Side-chain replacements in a nanobody modelled against an archaeal signal peptidase I

The starting design was a nanobody (VHH) of 118 residues, set against a largely loop-lined surface of signal peptidase I from Archaea, possibly a single domain of that protein. The structures and outcomes described here all came from computational prediction, and none was measured in a laboratory.

Target sequence: MEVLKGNFNEGNEKHRGWIIGHFIDEKSPFHSKDFEIKWGRYKKGDSKISIGKNLKSETLTIMIHGRLKIIFPEYKKTFILDKEGDYLFFPKNISHSWVAEEDCMIIGIRWPSIPNDQKIV

Starting nanobody sequence: QVQLVESGGGLVRPGGSLRLSCAASGSISSMNLLGWYRQAPGKQRELVARINRSDQTLYADSVKGRFTISRDNAKNAVYLQMNSLKPEDTAVYYCNAIRLMGPYKTYWGQGTQVTVSS

The two are predicted to dock like this:
């Protein structure tokens, strides 16, 4: 059994920062249908390309450093993550988007990892 | 307060091309999301294309490979190049802008008609 070491700051552009999930080659130890993980490094002004919802999956966003705003237009609510360890959980079927208000680093987790689980609004 | 005005719509034969333009009265460089939606008679409005400040793009499956969204911050404009047009592309096309940084705000144009018919 072999242990792998690497650095997610290298070579993760292929999936827009998503490093584990169903979209990874099935031969890879990082392939999973149980969850997906994002290594999210953003520059000020970067934003989600869409406003949309996950039909079945749930989401946890964890702040490492910087400032990220998460927006729920249907509820007219916004949340700021700007301290190490700040998190935001939100359930399936809720419209959301995000924007980096400063350069930031986050870890995003969704479960389960399902193809075509997103509806764009 | 931003006003969006679309232009470039019209009548075109199947297989033809049109280029839609969206002129903004305010700066589009401050907008996080810019896009085009369309609404055909009797149907719900649907997203056609979107572009963000990092030039990532998103297209509806029905238009991928045929349509291209772009922005020109200096001209304060958003464009939709529509190639290989089909009758099912007939709709009113709307320009859309969304600010996510600072106060959340959404802006819509009044629409421009595109008709694809023999």
């Amino acid at each position: 059994m072999e242990v792998l070491k690497g650095n997610f700051n290298e070579g993760n552009e292929k999936h827009r920062g998503w490093i584990i999930g169903h979209f990874i080659d099935e031969k890879s130890p990082f392939h999973s249908k149980d969850f997906e993980i994002k290594w999210g490094r953003y520059k000020k002004g970067d934003s989600k390309i869409s406003i949309g919802k996950n039909l079945k999956s749930e989401t946890l966003t964890i702040m490492i450093h910087g400032r990220l705003k998460i927006i729920f237009p249907e509820y007219k609510k916004t949340f700021i993550l700007d301290k190490e360890g700040d998190y935001l959980f939100f359930p399936k079927n809720i419209s959301h988007s995000w924007v980096a208000e400063e350069d930031c680093m986050i870890i995003g987790i969704r479960w389960p990892s399902i193809p075509n689980d997103q509806k764009i609004v | 307060q931003v006003q969006l005005v679309e232009s470039g719509g019209g009548l075109v034969r199947p297989g033809g091309s049109l280029r839609l333009s969206c002129a903004a009265s305010g700066s589009i460089s401050s907008m996080n999301l810019l896009g085009w939606y369309r609404q055909a008679p009797g149907k719900q409005r649907e997203l056609v294309a979107r572009i963000n400040r990092s030039d990532q793009t998103l297209y509806a499956d029905s238009v991928k490979g045929r349509f291209t969204i772009s922005r020109d911050n200096a001209k304060n404009a958003v464009y939709l190049q529509m190639n290989s047009l089909k009758p099912e592309d007939t709709a009113v096309y709307y320009c859309n802008a969304i600010r996510l940084m600072g106060p959340y705000k959404t802006y819509w144009g009044q629409g421009t008609q595109v008709t694809v018919s023999s």

Residues are numbered sequentially along each chain, without an antibody numbering scheme. The nanobody's CDR1 and CDR2 met the target loop running from K44 to I51. Binder residues L33, R50 and N52 gathered around target I49, while N52 hydrogen-bonded to the backbone of target S47 and binder S54 to target D46. Binder L58 rested on target I120.

CDR3 lay against neighbouring strands, where the backbones of binder L100 and G102 hydrogen-bonded to target K69. Binder L100 covered target I71 and V99, M101 lay against target K44 and V99, and Y104 against target I71 and P73. Each round was compared with the template, the best design up to that point, and every replacement refers to the binder.

(1) N52F produced a large predicted loss. The CDR2 asparagine had touched target I49 and hydrogen-bonded to the backbone of target S47, but with phenylalanine the complex could not be placed with confidence. The ring is bulkier and cannot make that bond, and either property may have mattered.

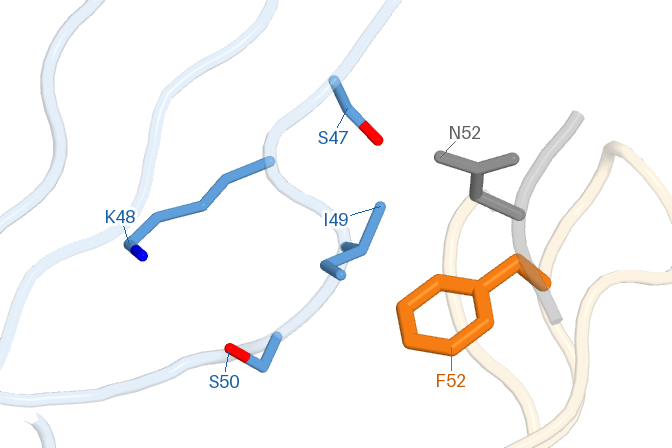
N52F beside target S47, K48, I49 and S50, with the old side chain gray, the new one orange and the target's residues blue. Dashes in these pictures mark polar contacts in a single prediction; the text counts only contacts that most of the models share.

(2) L58T left predicted binding about the same and was not kept. Threonine preserved this CDR2 position's contact with target I120 and also touched target I49. Binder L33, R50 and N52 came away from I49, while L33 and R50 engaged target S50 and framework L47 reached I120. These shifts appeared to offset one another.

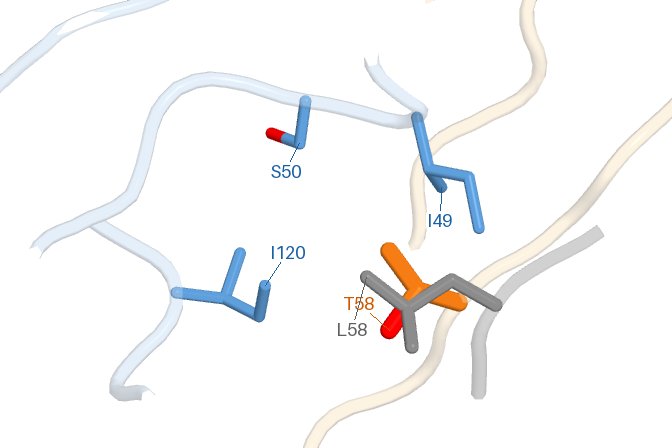
L58T with target I49, S50 and I120.

(3) With Y104W, the modelled interaction was essentially unchanged, and the starting design remained the template. Tryptophan covered target I71 and P73 as the CDR3 tyrosine had, suggesting that either ring suited this nonpolar patch. New contacts elsewhere, from binder N32, R50 and R53 to target S47, I49 and G45 respectively, brought no net advantage.

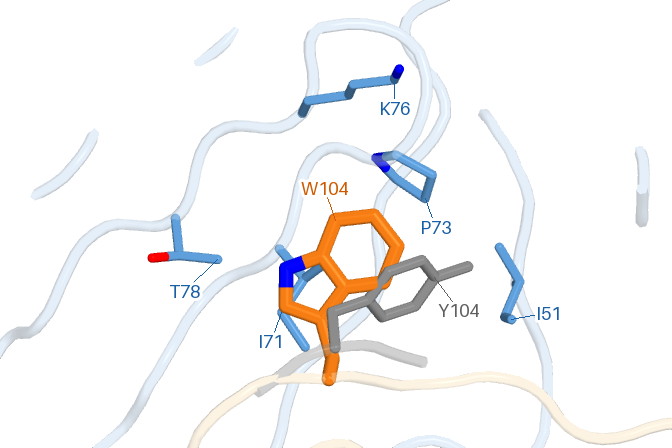
Y104W with target I51, I71, P73, K76 and T78.

(4) L58I/M101F was predicted to bind far worse. Isoleucine stayed on target I120 and added target I49 and S50. In CDR3, phenylalanine kept methionine's contact with target V99 but exchanged target K44 for G45 and E101. A rigid ring may have fitted less well than a flexible chain, although the contacts did not explain so large a loss and neither replacement was isolated.

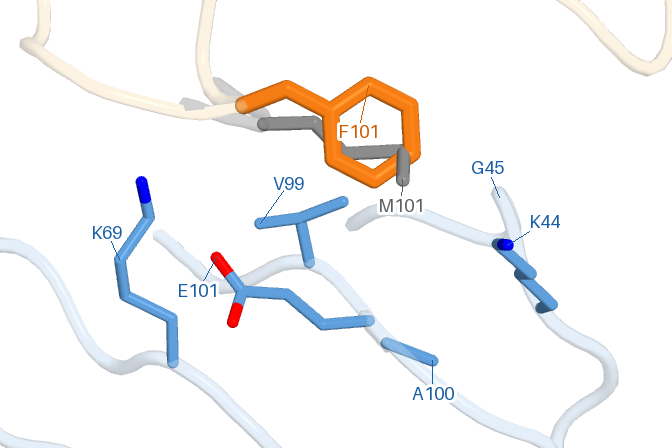
M101F with target K44, G45, K69, V99, A100 and E101.

(5) L100Y/M101S was predicted to destabilize the complex severely. Tyrosine retained leucine's contacts with target K69, I71 and V99, and it also touched and hydrogen-bonded to target S97. Serine, however, gave up methionine's packing against target K44 and V99 and only grazed K69. That lost cover was a plausible cost, but the tyrosine could also have contributed.

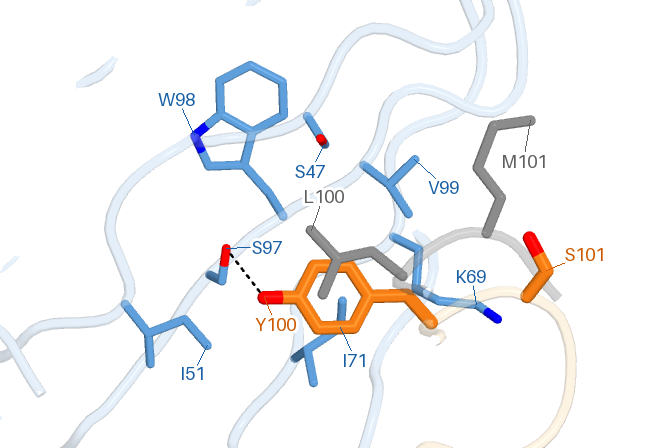
L100Y/M101S with target S47, I51, K69, I71, S97, W98 and V99.

(6) R50Y gave a predicted gain and became the new template. The CDR2 arginine had lain against target I49, whereas tyrosine settled against target S50. Binder L33 also reached S50, framework L47 met target I120, and the backbone of binder T57 hydrogen-bonded to target R16. An uncharged ring may have suited this serine and isoleucine surface better than a long, charged chain, letting its neighbours sit more closely.

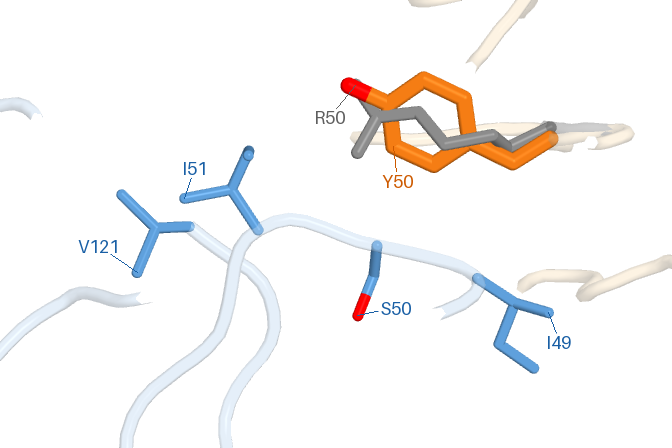
R50Y with target I49, S50, I51 and V121.

(7) The modelled interaction became much weaker with N52Q. Glutamine kept asparagine's contacts with target I49 and the S47 backbone, and even added a hydrogen bond to S47. Binder Y37 and M101 picked up target V121 and E101, but binder S54 lost its bond to target D46. The extra methylene may have displaced CDR2, so that keeping the amide was not enough.

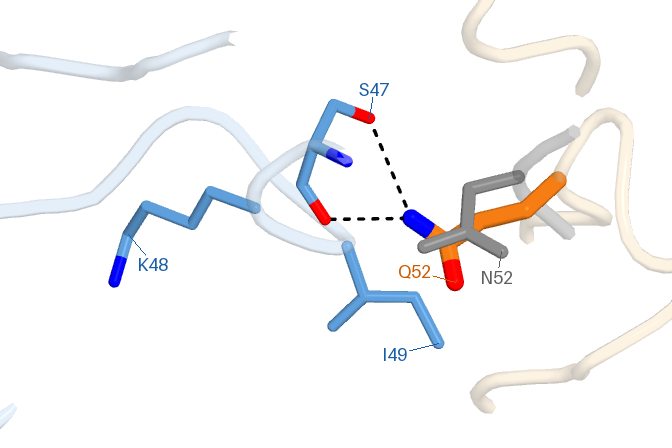
N52Q with target S47, K48 and I49.

(8) L33G/L100M was predicted to diminish binding greatly. Glycine removed the CDR1 side chain that had covered target I49 and S50. Methionine preserved leucine's contacts with target K69, I71 and V99, though not S97. The hydrogen bonds from binder N52, S54 and T57 to target S47, D46 and R16 also disappeared. The gap at position 33 seemed the likelier cause, although it was not tested alone.

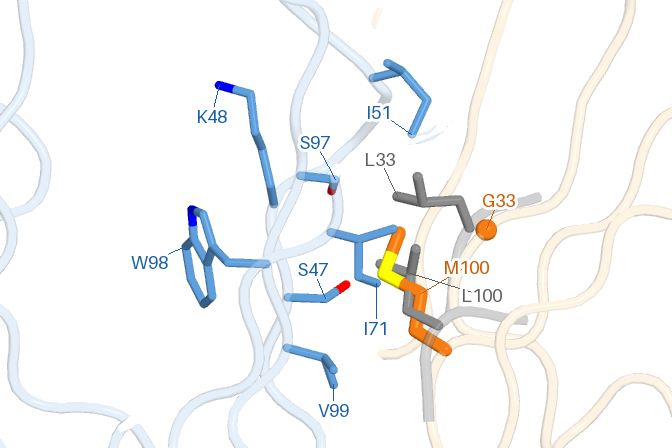
L33G/L100M with target S47, K48, I51, I71, S97, W98 and V99.

(9) L33Q/G102Y led to a large predicted loss, with no reliable placement of the complex. A polar amide replaced the leucine on target I49 and S50, and a bulky ring replaced the CDR3 glycine whose backbone had bonded to target K69. Either could have disturbed the fit, and no dependable contacts remained to distinguish them.

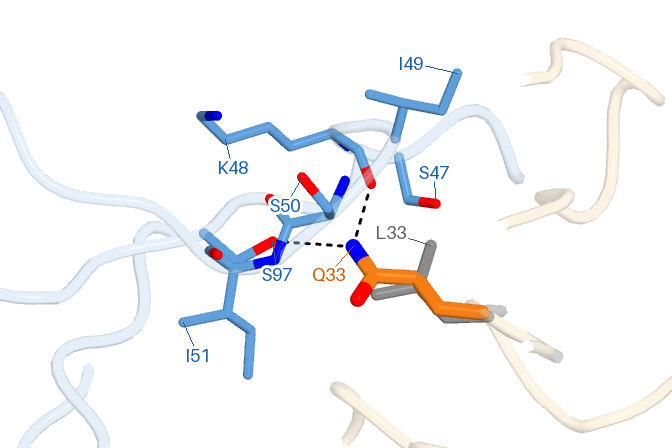
L33Q with target S47, K48, I49, S50, I51 and S97.

(10) N32Y was predicted to bind much worse. The CDR1 asparagine had only brushed target G45, S47 and V99. Tyrosine pressed against target S47, K48, S50 and S97, hydrogen-bonding to S97 and to the backbones of K48 and S50. Meanwhile, binder L33 left target I49, and binder N52 and S54 lost their bonds to target S47 and D46. The ring apparently made its own contacts at its neighbours' expense.

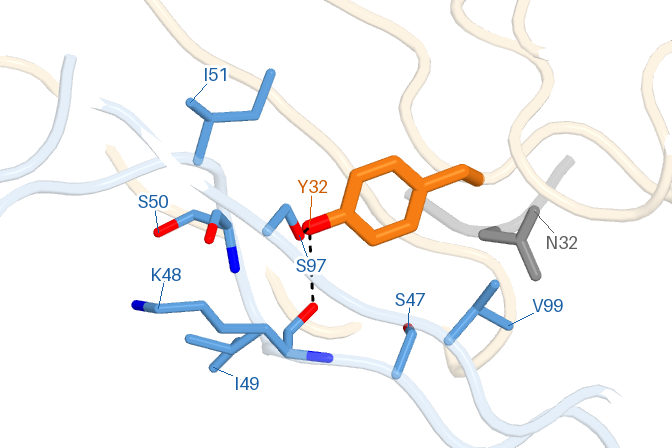
N32Y with target S47, K48, I49, S50, I51, S97 and V99.

(11) N52E/L58I made the modelled interaction far weaker. Isoleucine touched target I49 and I120 as leucine had. Glutamate stayed against I49 but, lacking asparagine's hydrogen-bond donor, made no bond to the target S47 backbone, and binder S54 again parted from target D46. The earlier results at position 52 cast suspicion on the glutamate. However, L58I had also featured in the predicted loss of round 4 and could not be cleared.

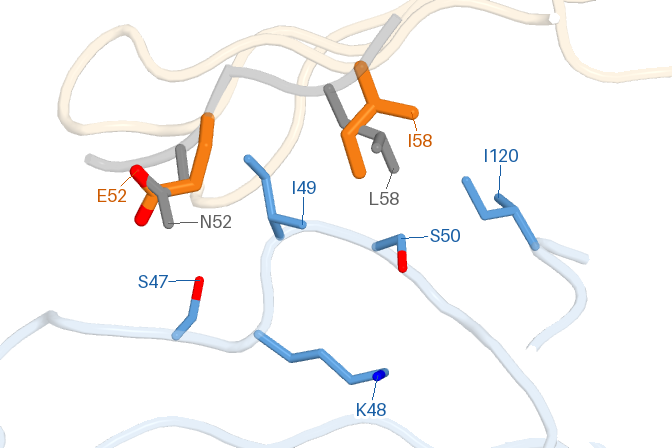
N52E/L58I with target S47, K48, I49, S50 and I120.

(12) N32F was predicted to destabilize the complex greatly. In place of asparagine's glancing contacts, phenylalanine lay against target S47, K48, S50 and S97, as tyrosine had. Binder S54 and T57 lost their bonds to target D46 and R16, and binder L100 left S97. Since both aromatic replacements fared badly, ring bulk was a more likely problem than the tyrosine hydroxyl.

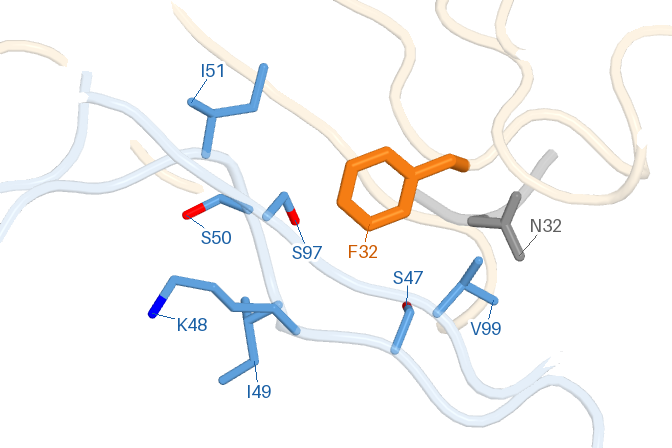
N32F with target S47, K48, I49, S50, I51, S97 and V99.

(13) A large predicted loss followed I98A/L100F. In CDR3, alanine no longer reached target I51, while phenylalanine kept leucine's contacts and extended to target S47. Binder Y50 gained a hydrogen bond to the target V121 backbone, but binder L33 left target I49, and binder N52 and S54 lost their bonds to target S47 and D46. Lost packing, crowding by the ring, or both could have shifted the loops.

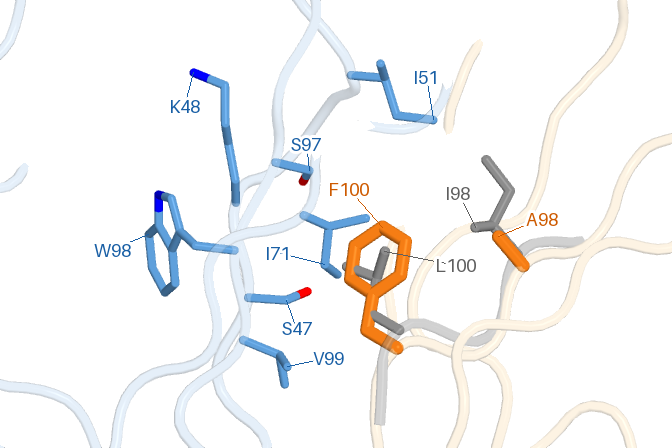
I98A/L100F with target S47, K48, I51, I71, S97, W98 and V99.

(14) I51T/L100M was predicted to boost binding, and the pair joined R50Y in the template. The binder's I51, in CDR2, had made no persistent target contact, and threonine only brushed target I49. Methionine kept the backbone bond to target K69 and the packing on target I71 and V99, while giving up S97. These contacts did not explain the gain, and neither replacement could be credited alone. Methionine was evidently tolerated here, which pointed further towards L33G as the trouble in round 8.

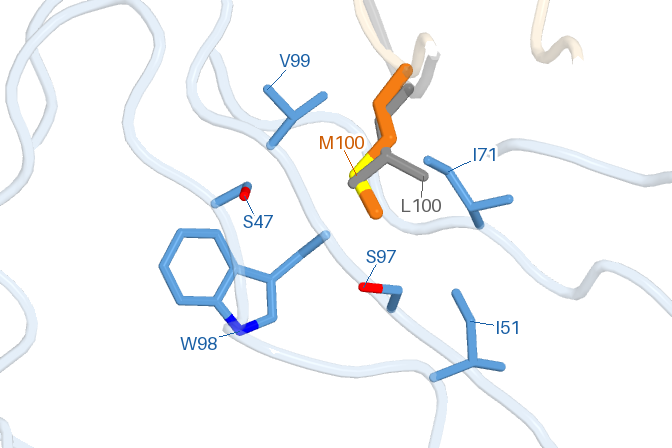
L100M with target S47, I51, I71, S97, W98 and V99.

(15) With N32V/S54W, the modelled interaction grew much weaker. In the template, the backbone of binder N32 had hydrogen-bonded to target S47, and binder S54 to target D46. Valine merely grazed S47, and tryptophan scarcely met target G45 and D46. Binder N52 also lost its bond to S47, and binder Y50 and Q56 left target I49. This polar stretch seemed to prefer small polar partners, though the replacements were not separated.

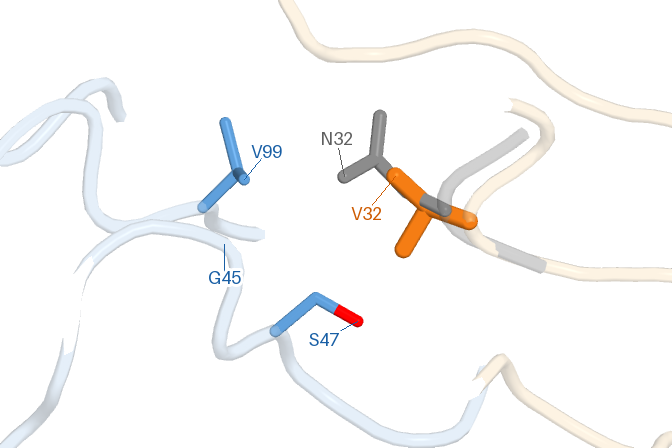
N32V with target G45, S47 and V99.

(16) L58Q was predicted to diminish binding. Glutamine touched target I49 and I120 as leucine had, and added a hydrogen bond to target S50. Binder M100 reached target S97, but binder Y50 came off I49. Because threonine had been tolerated on the starting design, polarity alone was an unlikely explanation, and the longer amide may instead have disturbed the packing around I49.

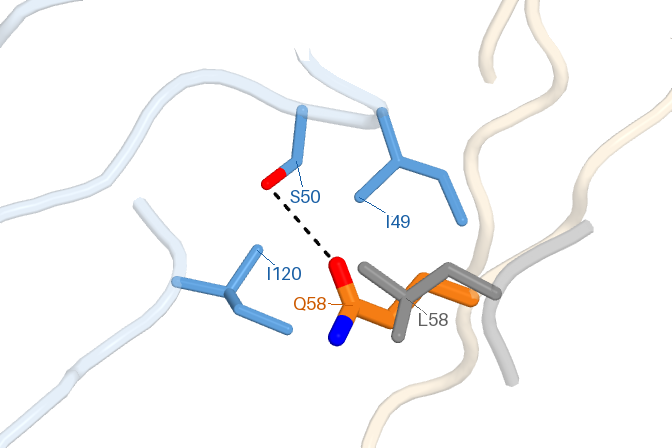
L58Q with target I49, S50 and I120.

(17) L33F brought a large predicted loss. Phenylalanine kept leucine's contacts with target I49 and S50 and extended to target I51, while binder Y104 reached target T78. However, binder Y50 and N52 both left I49, and N52 lost its bond to the target S47 backbone. The larger side chain probably wedged CDR2 away from the target loop.

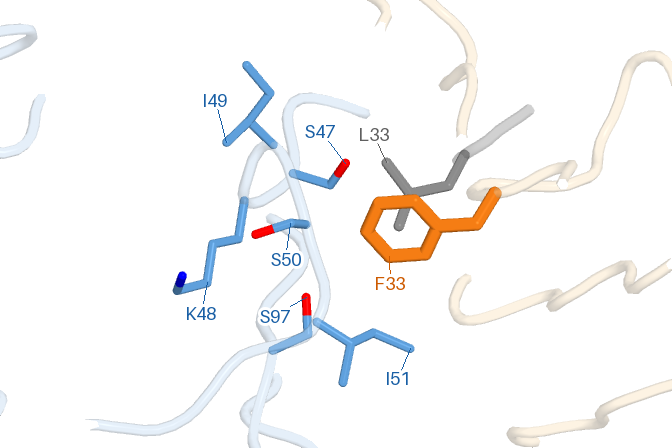
L33F with target S47, K48, I49, S50, I51 and S97.

(18) N52T was predicted to bind worse. Threonine remained against target I49 but did not reproduce asparagine's bond to the target S47 backbone. Although binder N32 gained a bond to the target G45 backbone, binder S54 lost target D46, and binder Y50 and Q56 left I49. The penalty was milder than for the larger side chains tried here, consistent with a site that required asparagine's particular reach.

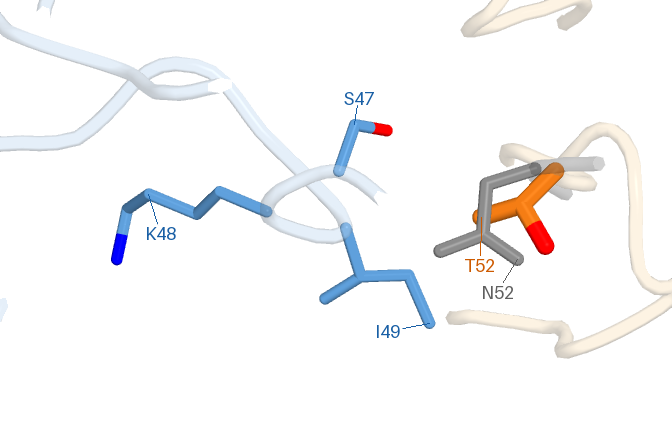
N52T with target S47, K48 and I49.

The best design overall was that of round 14, carrying R50Y/I51T/L100M. It was predicted to bind better than the starting design, and its interface was modelled with confidence.

Final nanobody sequence: QVQLVESGGGLVRPGGSLRLSCAASGSISSMNLLGWYRQAPGKQRELVAYTNRSDQTLYADSVKGRFTISRDNAKNAVYLQMNSLKPEDTAVYYCNAIRMMGPYKTYWGQGTQVTVSS

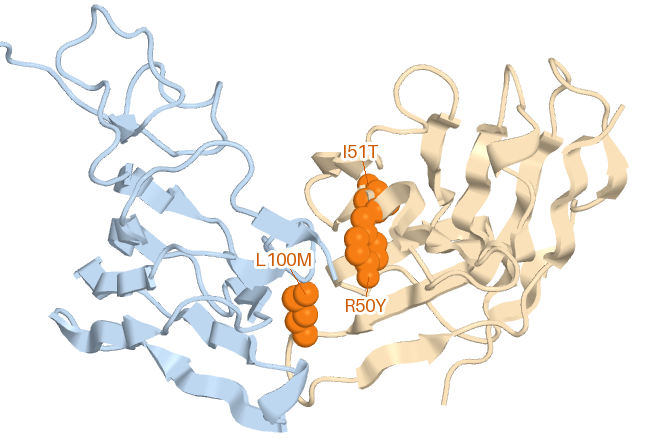
The whole final complex, with the target pale blue, the binder pale orange and the side chains that differ from the start shown as orange spheres.

Taken together, the predictions favored small polar side chains opposite target D46 and S47. Binder N52, bonded to the S47 backbone, was preferred to every alternative tried, and the bond from binder S54 to D46 vanished in many designs predicted to bind worse. Asparagine was also preferred to aromatic rings at binder position 32. Around target I49 and S50, the predictions favored leucine at binder position 33 and tyrosine at 50. Leucine at 58 bridged target I49 and I120, with threonine comparable in the one setting tested.

On the CDR3 side, the favored design covered target I51 with binder I98, target I71 and V99 with M100, and target K44, V99 and E101 with M101. The backbones of binder M100 and G102 bonded to target K69. The support for these flexible or aliphatic side chains, for the glycine, and for threonine at binder position 51 came only from paired replacements. At position 104, either tyrosine or tryptophan served against target I71 and P73.

The predictions argued against rings at binder positions 32, 33 and 52 and against glutamine at 52 or 58. Less firmly, they also disfavored rings at 54 and 100 to 102 and truncation at 33, 98 or 101. Additional contacts at a replaced position seldom compensated for disturbing the existing hold on the target loop from D46 to S50.